Q: The target is an NAD(P)H-binding protein from Streptomyces.

Target sequence: MREGELGGGANEGGDIVAVAQELLDDDAADAAGLVTGADAVISALGPSLKRSATGTPVTDGTRTIVQAMETQKVARFIGLATPSLADTRDKPHWKHSVLPVMAGLMFPNALAELKGMTEAVTSSGLDYTIARITNPTDKPATRRIRSGFLGHDQVGSAMSRADIAAFLVSQLTDTRYRRAMPAISN

Starting minibinder sequence: MKKLEVKIREKKLSDDEKLVFVEDDKIGIKVNVIAIYDLDEEIDESYELAKLLLEVIKEENEEAQQ

Backbone model:
């Protein structure tokens, strides 16, 4: 079986929107094949920050993955977001309202995609956990991880990418945040 | 229990982007890690995170085998 066979030599224009639509139209069986037999999916998908990014290809890809998981009865989904999206368990605070305004001004397409991909998961029946991170760093892992809901728990603003990965893997078997979007930090 | 193998599958989306799928069954749980990265950029947050996830899964697999 040859990996990367699709699209050799063809120039399809390079647009994420066009590629995501192709996935939806022709790859429903391929998406099912990607999740068949799995017990969990960890999504590292994130929106593009490119100025040329348009449309909702990451949202559409996430929706395709969620639909495949539901069809194949794979329930455990673990993903990422930012505190620009609220969880109903957060304590209301004016500072939490500033983050989505700033994100929308600086990265409107990325914020729209973040909302869309997260909604695809949270509106599903999946057993999801979506960790919200603010400032990922390249510092070494410290294994000091704080998690919880804004205004109720002590969660900071920075986290090493190594510790983010460790947290996400721990969620494969951890049940504290089922169908929740905890904020995490070092 | 049989030792499970880490499988990496890639699907090219365009000249600039591909999906990376990492499968690992270490904890008796088959896990698909799904990421996108931009082939024309040297740093892609999704792909870098997927590599770190793979390293954590490999480390836990090695510890479980000890």
């Amino acid at each position: 079986m040859r990996e990367g066979e699709l699209g050799g030599g063809a120039n399809e224009g390079g647009d994420i929107v066009a590629v995501a639509q192709e996935l939806l139209d022709d790859d429903a069986a391929d998406a099912a094949g990607l999740v068949t037999g799995a017990d969990a999916v960890i999504s590292a998908l994130g929106p593009s920050l490119k100025r040329s990014a348009t449309g909702t290809p990451v949202t559409d890809g996430t929706r395709t993955i969620v639909q495949a998981m539901e069809t194949q009865k794979v329930a455990r989904f673990i993903g990422l977001a930012t505190p620009s999206l609220a969880d109903t368990r957060d304590k209301p605070h004016w500072k939490h309202s500033v983050l989505p305004v700033m994100a929308g001004l600086m990265f409107p397409n990325a914020l729209a995609e973040l909302k869309g991909m997260t909604e695809a998961v949270t509106s599903s029946g999946l057993d999801y956990t979506i960790a919200r991170i603010t400032n990922p760093t390249d510092k070494p892992a410290t294994r000091r991880i704080r998690s919880g809901f804004l205004g109720h728990d002590q969660v900071g603003s920075a986290m090493s990418r190594a510790d983010i990965a460790a947290f996400l893997v721990s969620q494969l078997t951890d049940t504290r945040y089922r169908r929740a979007m905890p904020a995490i930090s070092n | 229990m049989k030792k499970l193998e880490v499988k990496i599958r890639e699907k090219k989306l365009s000249d600039d982007e591909k999906l990376v799928f990492v499968e690992d069954d270490k904890i008796g749980i088959k896990v698909n890690v799904i990421a996108i990265y931009d082939l024309d950029e040297e740093i892609d947050e999704s792909y870098e995170l997927a590599k770190l996830l793979l390293e954590v899964i490999k480390e836990e697999n090695e510890e479980a085998q000890q």

A: The structures and effects described here come from a structural model, so they are plausible predictions that no measurement has verified.

Q: What does D15W do to the binder? D15 lies in a loop and only grazes target N11.

A: It is predicted to be neutral. The pose shifts and binder K30 reaches target G37, but W15 finds no lasting partner, so its large ring probably goes unused. The starting design remains the template on which mutations are made.

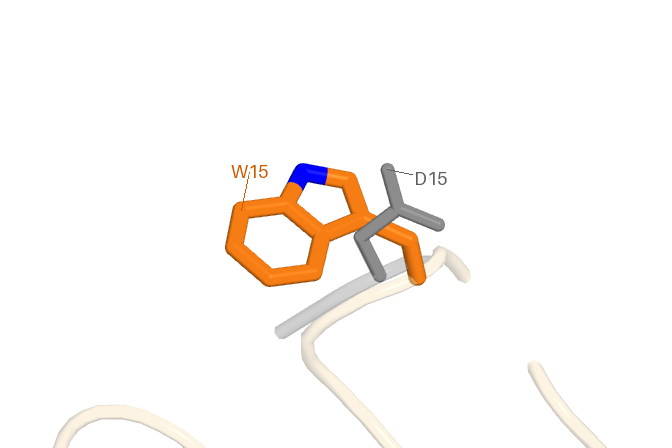
D15W, with the old binder overlaid on the new pose and no target residue in range; close-ups show old side chains gray, new ones orange and target residues blue. These views use one predicted model apiece and draw its polar contacts as dashes; the text follows the consensus of the predictions, so the two can differ.

Q: And L13K? L13, in the first strand, rests against target V19.

A: The predicted effect is neutral, and the template stays. In a shifted pose, K13 has no stable contact, suggesting that the leucine's hydrophobic contact is dispensable.

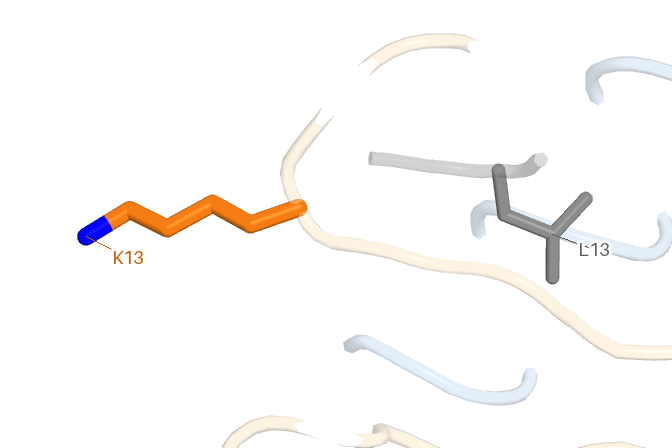
L13K, with the old binder overlaid on the new pose and no target residue in range.

Q: S46, in the binder's helix, hydrogen-bonds to the backbone of target A44 and G46. What about S46D?

A: This is predicted to be deleterious and is discarded. No reliable pose emerges. Aspartate cannot donate a hydrogen bond as serine does, and its charge may be poorly tolerated against the target backbone.

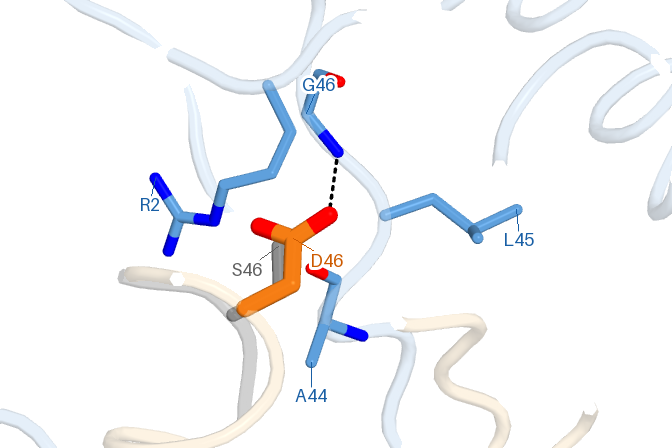
S46D with target R2, A44, L45 and G46.

Q: How does A35T fare? A35, in the third strand, lightly brushes target A44 and L45.

A: It comes out neutral in the predictions and is not kept. T35 makes no steady contact. As the pose shifts, the first strand gains a salt bridge and backbone bonding with target E22, while binder K30 loses its bonds to target D39. These changes may cancel.

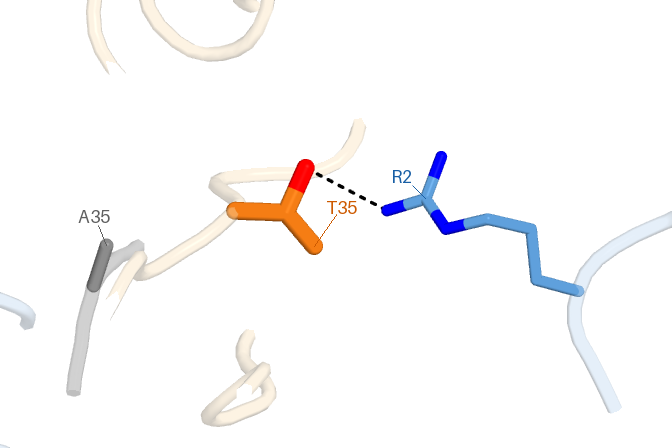
A35T near target R2, with the old binder overlaid on the new pose.

Q: What about F21I/I34K? F21 contacts target L34. Binder I34 sits against target V41, L45 and I65, and pairs its backbone with target I42 and A44.

A: The pair is predicted to be deleterious, so the template stands. The binder has no dependable placement. Putting a charged lysine in a hydrophobic patch is a plausible cause, but losing the aromatic ring could also matter.

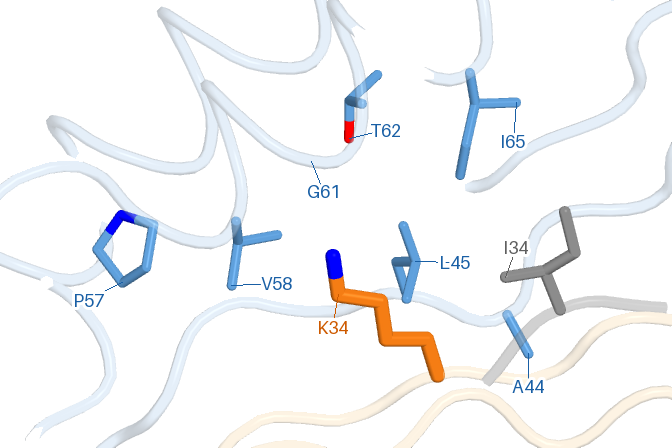
I34K overlaid on the earlier pose, with target A44, L45, P57, V58, G61, T62 and I65.

Q: I36 leans on target L45. What happens with I36V?

A: The prediction is neutral, leaving the template unchanged. V36 keeps target L45 and adds I16, while the shifted binder loses the salt bridge from its D38 to target K50. A slightly smaller hydrophobic residue seems to serve equally well.

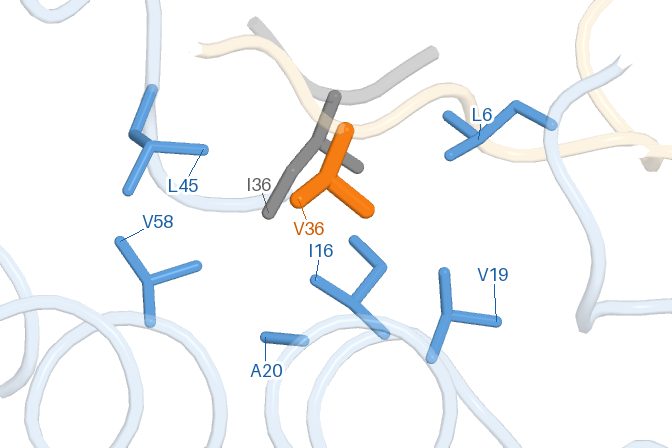
I36V with target L6, I16, V19, A20, L45 and V58.

Q: And E10R/I34L? E10 has no stable partner, while I34 occupies the target's V41, L45 and I65 patch.

A: Together they are predicted to be neutral and are not adopted. The pose shifts, and R10 is also unengaged. Binder L34 retains the backbone pairing and touches target L45 and I65, so leucine appears to be an adequate substitute.

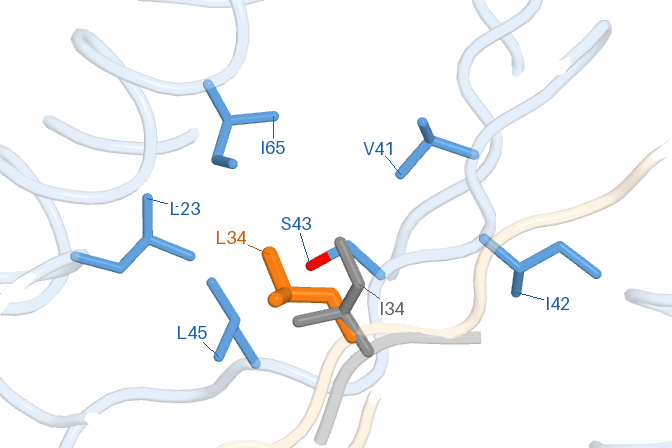
I34L with target L23, V41, I42, S43, L45 and I65.

Q: What does Y37E/A64E do? Neither Y37, in the third strand, nor A64, in the helix, consistently touches the target.

A: A neutral effect is predicted, and the template stays. Neither glutamate finds a partner, which may be why they matter little. In the shifted pose, binder L4 bonds to the backbone of target D15 and V17, while binder L49 leaves target L80.

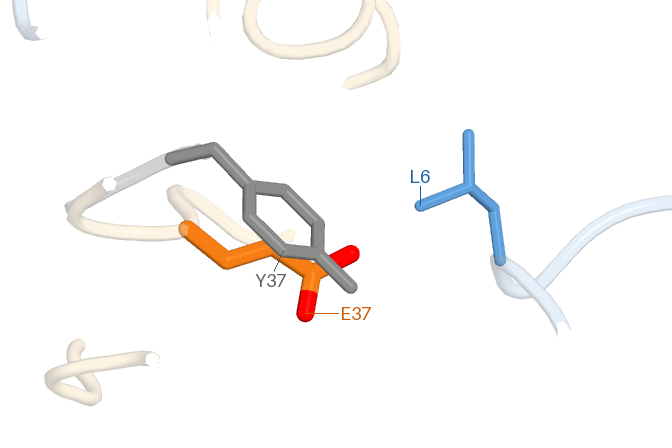
Y37E near target L6, with the old binder overlaid on the new pose.

Q: What about A35L, at the alanine that skims target A44 and L45?

A: It is predicted to be deleterious and is dropped. No credible pose is found. Since threonine is tolerated, leucine may simply be too bulky beside the paired strands.

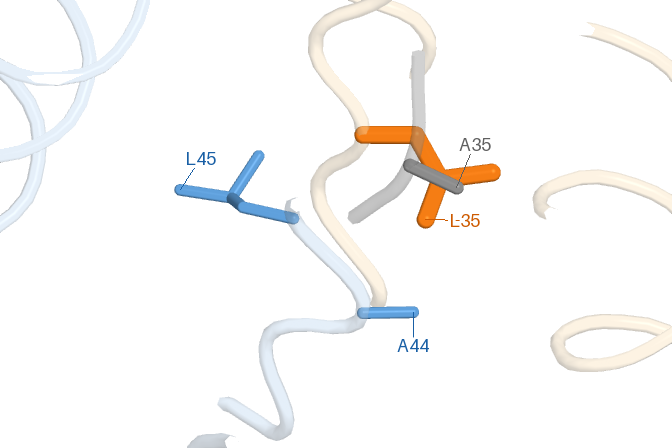
A35L with target A44 and L45.

Q: And L13I/S14L? L13 contacts target V19, and S14 just reaches target G14.

A: This design is predicted to be neutral and is set aside. The pose shifts and neither new residue holds a contact. As with L13K, losing the contact with target V19 seems to cost little.

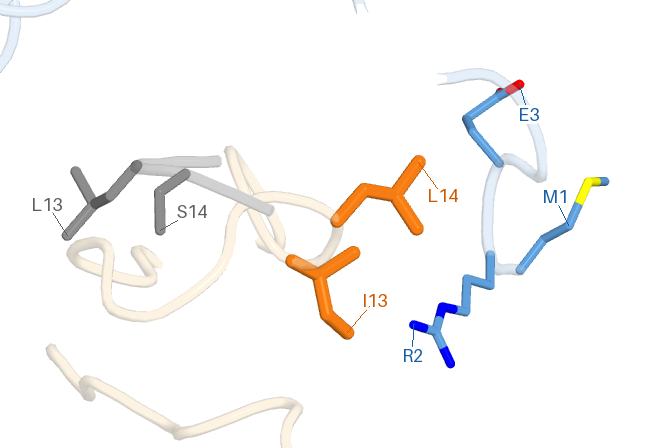
L13I/S14L near target M1, R2 and E3, with the old binder overlaid on the new pose.

Q: How does K11Y/I34V fare? K11 has only glancing contact with target L23, D27 and D30, and I34 lies against target V41, L45 and I65.

A: The pair is predicted to be beneficial and becomes the template. Y11 settles against target L34 and T64, while V34 keeps the backbone pairing and touches target I65. The pose shifts, bringing binder K3, L4 and E5 onto target V17, I16 and V19. The ring may suit this largely nonpolar surface better than lysine, and valine favors strands, but their contributions cannot be separated.

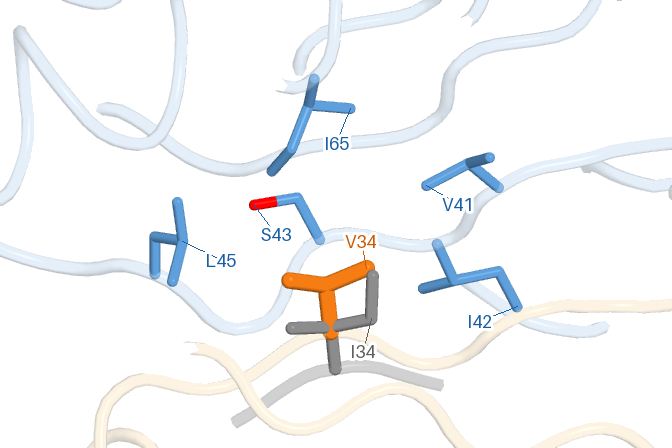
I34V with target V41, I42, S43, L45 and I65.

Q: What about Y47F? Y47, in the helix, grazes target N11.

A: It is predicted to be strongly beneficial, and this design becomes the template. F47 lies against target L6 and G7. Binder V34 gains target L45, though F21 loses target I65. Removing the hydroxyl may let the ring sit more comfortably against nonpolar atoms, although these modest changes hardly explain so large an effect.

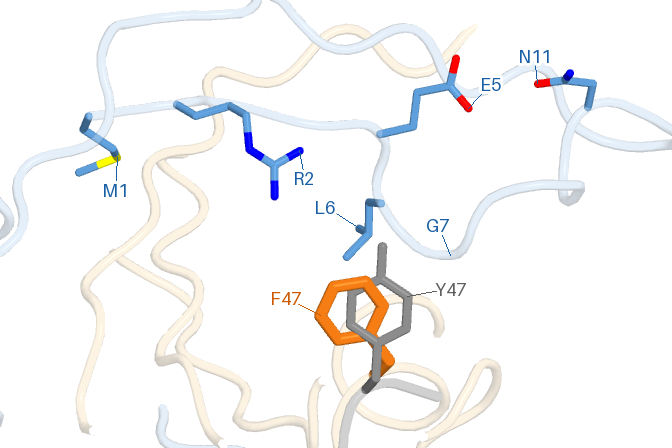
Y47F with target M1, R2, E5, L6, G7 and N11.

Q: K26, in the second strand, lies against target V169 and L172. What does K26Y do?

A: The mutation is predicted to be beneficial and joins the template. Y26 touches the same residues, probably covering them better with a broad, uncharged ring. The pose also shifts: binder I8 meets target V19, F21 regains target I65, and E10 leaves target L23.

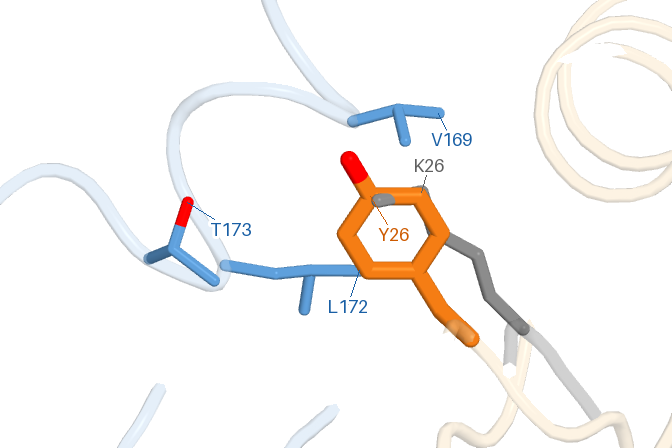
K26Y with target V169, L172 and T173.

Q: And G28Y? G28, in the loop before the third strand, sits at the fringe of target D39.

A: A strongly deleterious effect is predicted, so it is rejected. Y28 still only brushes target D39, while the pose shifts and binder I8, F21 and Y26 lose target V19, V35 and V169, respectively. The turn may need a backbone shape that glycine adopts more easily.

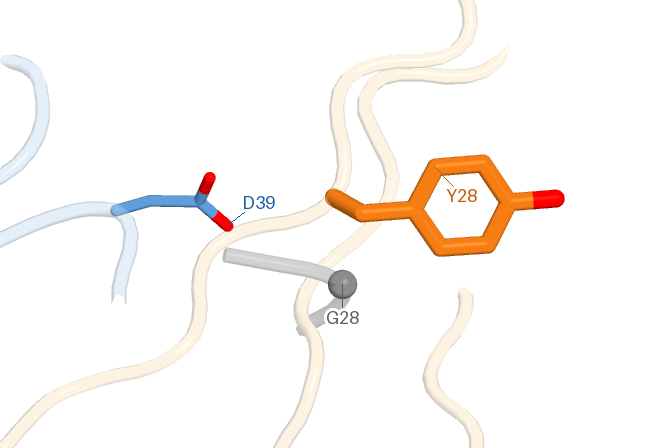
G28Y with target D39.

Q: What about E10V/K30P? E10 now contacts target L24. K30 rests on target A38 and hydrogen-bonds through its backbone to target D39 and A40.

A: This pair is predicted to be strongly deleterious and is not kept. The binder takes a different pose, with V10 unengaged and P30 only skimming target D39. Proline lacks a backbone NH and could disturb strand pairing, but this design cannot assign the loss to either mutation.

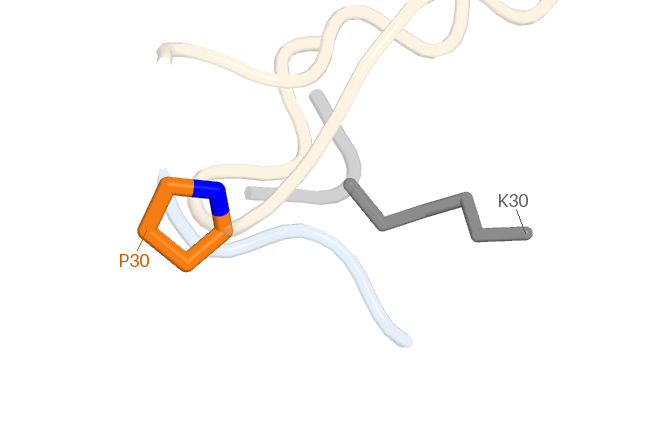
K30P, with the old binder overlaid on the new pose and no target residue in range.

Q: What does E10V do alone, replacing the glutamate against target L24?

A: Alone it is predicted to be neutral, and the template stands. V10 contacts target L23 instead, and binder V34 loses target L45. This mutation by itself therefore does not account for the preceding loss.

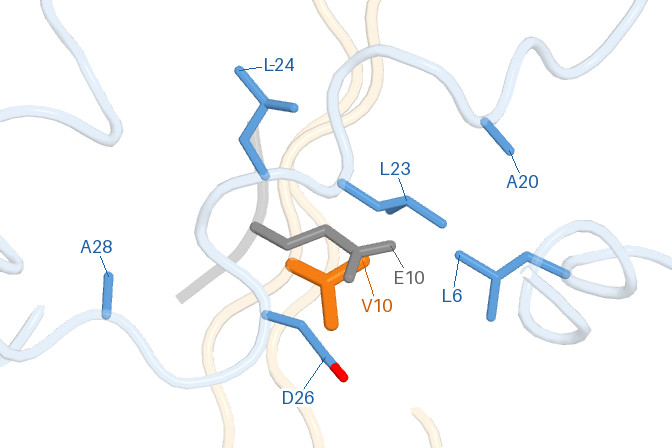
E10V with target L6, A20, L23, L24, D26 and A28.

Q: And K30P/F47Y? K30 contacts target A38 and bonds to the backbone of D39 and A40, while F47 has no stable contact in the current template.

A: The combination is predicted to be neutral and is not carried forward. P30 keeps backbone bonding with target D39 and A40, Y47 is unengaged, and binder I8 gains backbone bonding with target E22. Proline can thus be accommodated, and the contacts do not explain why E10V/K30P differs so much. The earlier gain from Y47F may also depend on the pose and surrounding sequence.

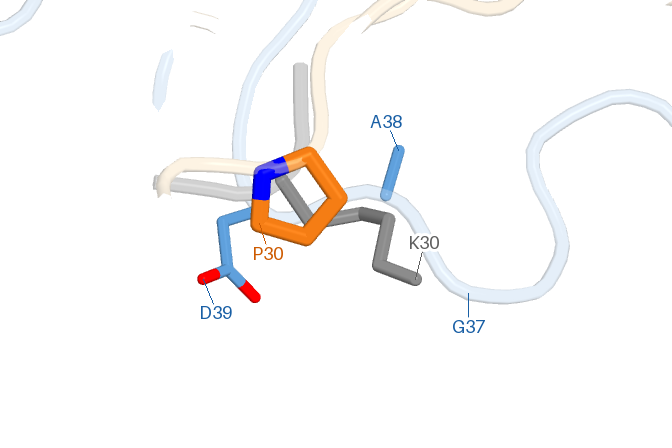
K30P with target G37, A38 and D39.

Q: Which design is best overall?

A: The one carrying K11Y/K26Y/I34V/Y47F. It is predicted to be a large improvement on the start, with a confidently modelled interface.

Final sequence: MKKLEVKIREYKLSDDEKLVFVEDDYIGIKVNVVAIYDLDEEIDESFELAKLLLEVIKEENEEAQQ

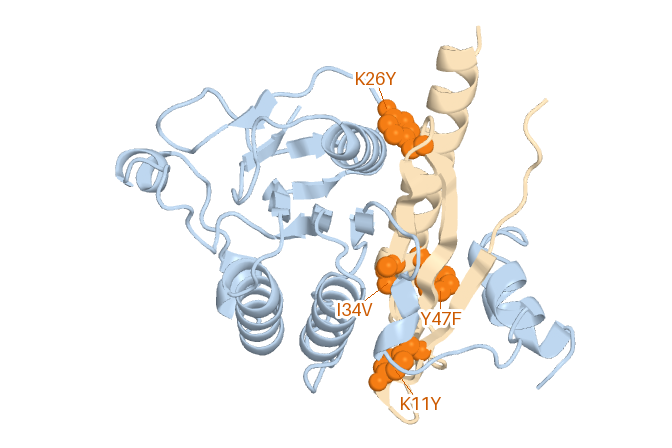
The final complex, with the target pale blue, the binder pale orange and side chains that differ from the start as orange spheres.

Q: What does this target want from a binder?

A: The predictions favor a strand that pairs, through binder positions 30, 32 and 34, with the target backbone from D39 to A44. Hydrophobic side chains flank it. Valine, isoleucine or leucine at 34 meets target L45 and I65, with valine or isoleucine at 36 also on L45. Binder Y11 and F21 cover target L34, and Y26 covers target V169 and L172.

From the helix, binder L49, L53, V56 and I57 line the surface around target A165 and V169, while E59 and E60 form salt bridges with target R143, though none of these was varied. Phenylalanine at 47 is favored in one context, without a lasting contact to explain it.

The predictions also favor keeping serine at 46, glycine at 28 and a small residue at 35, and avoiding aspartate, tyrosine and leucine at those respective sites. Lysine at 34 and proline at 30 call for caution, although each is predicted to be deleterious only alongside another mutation.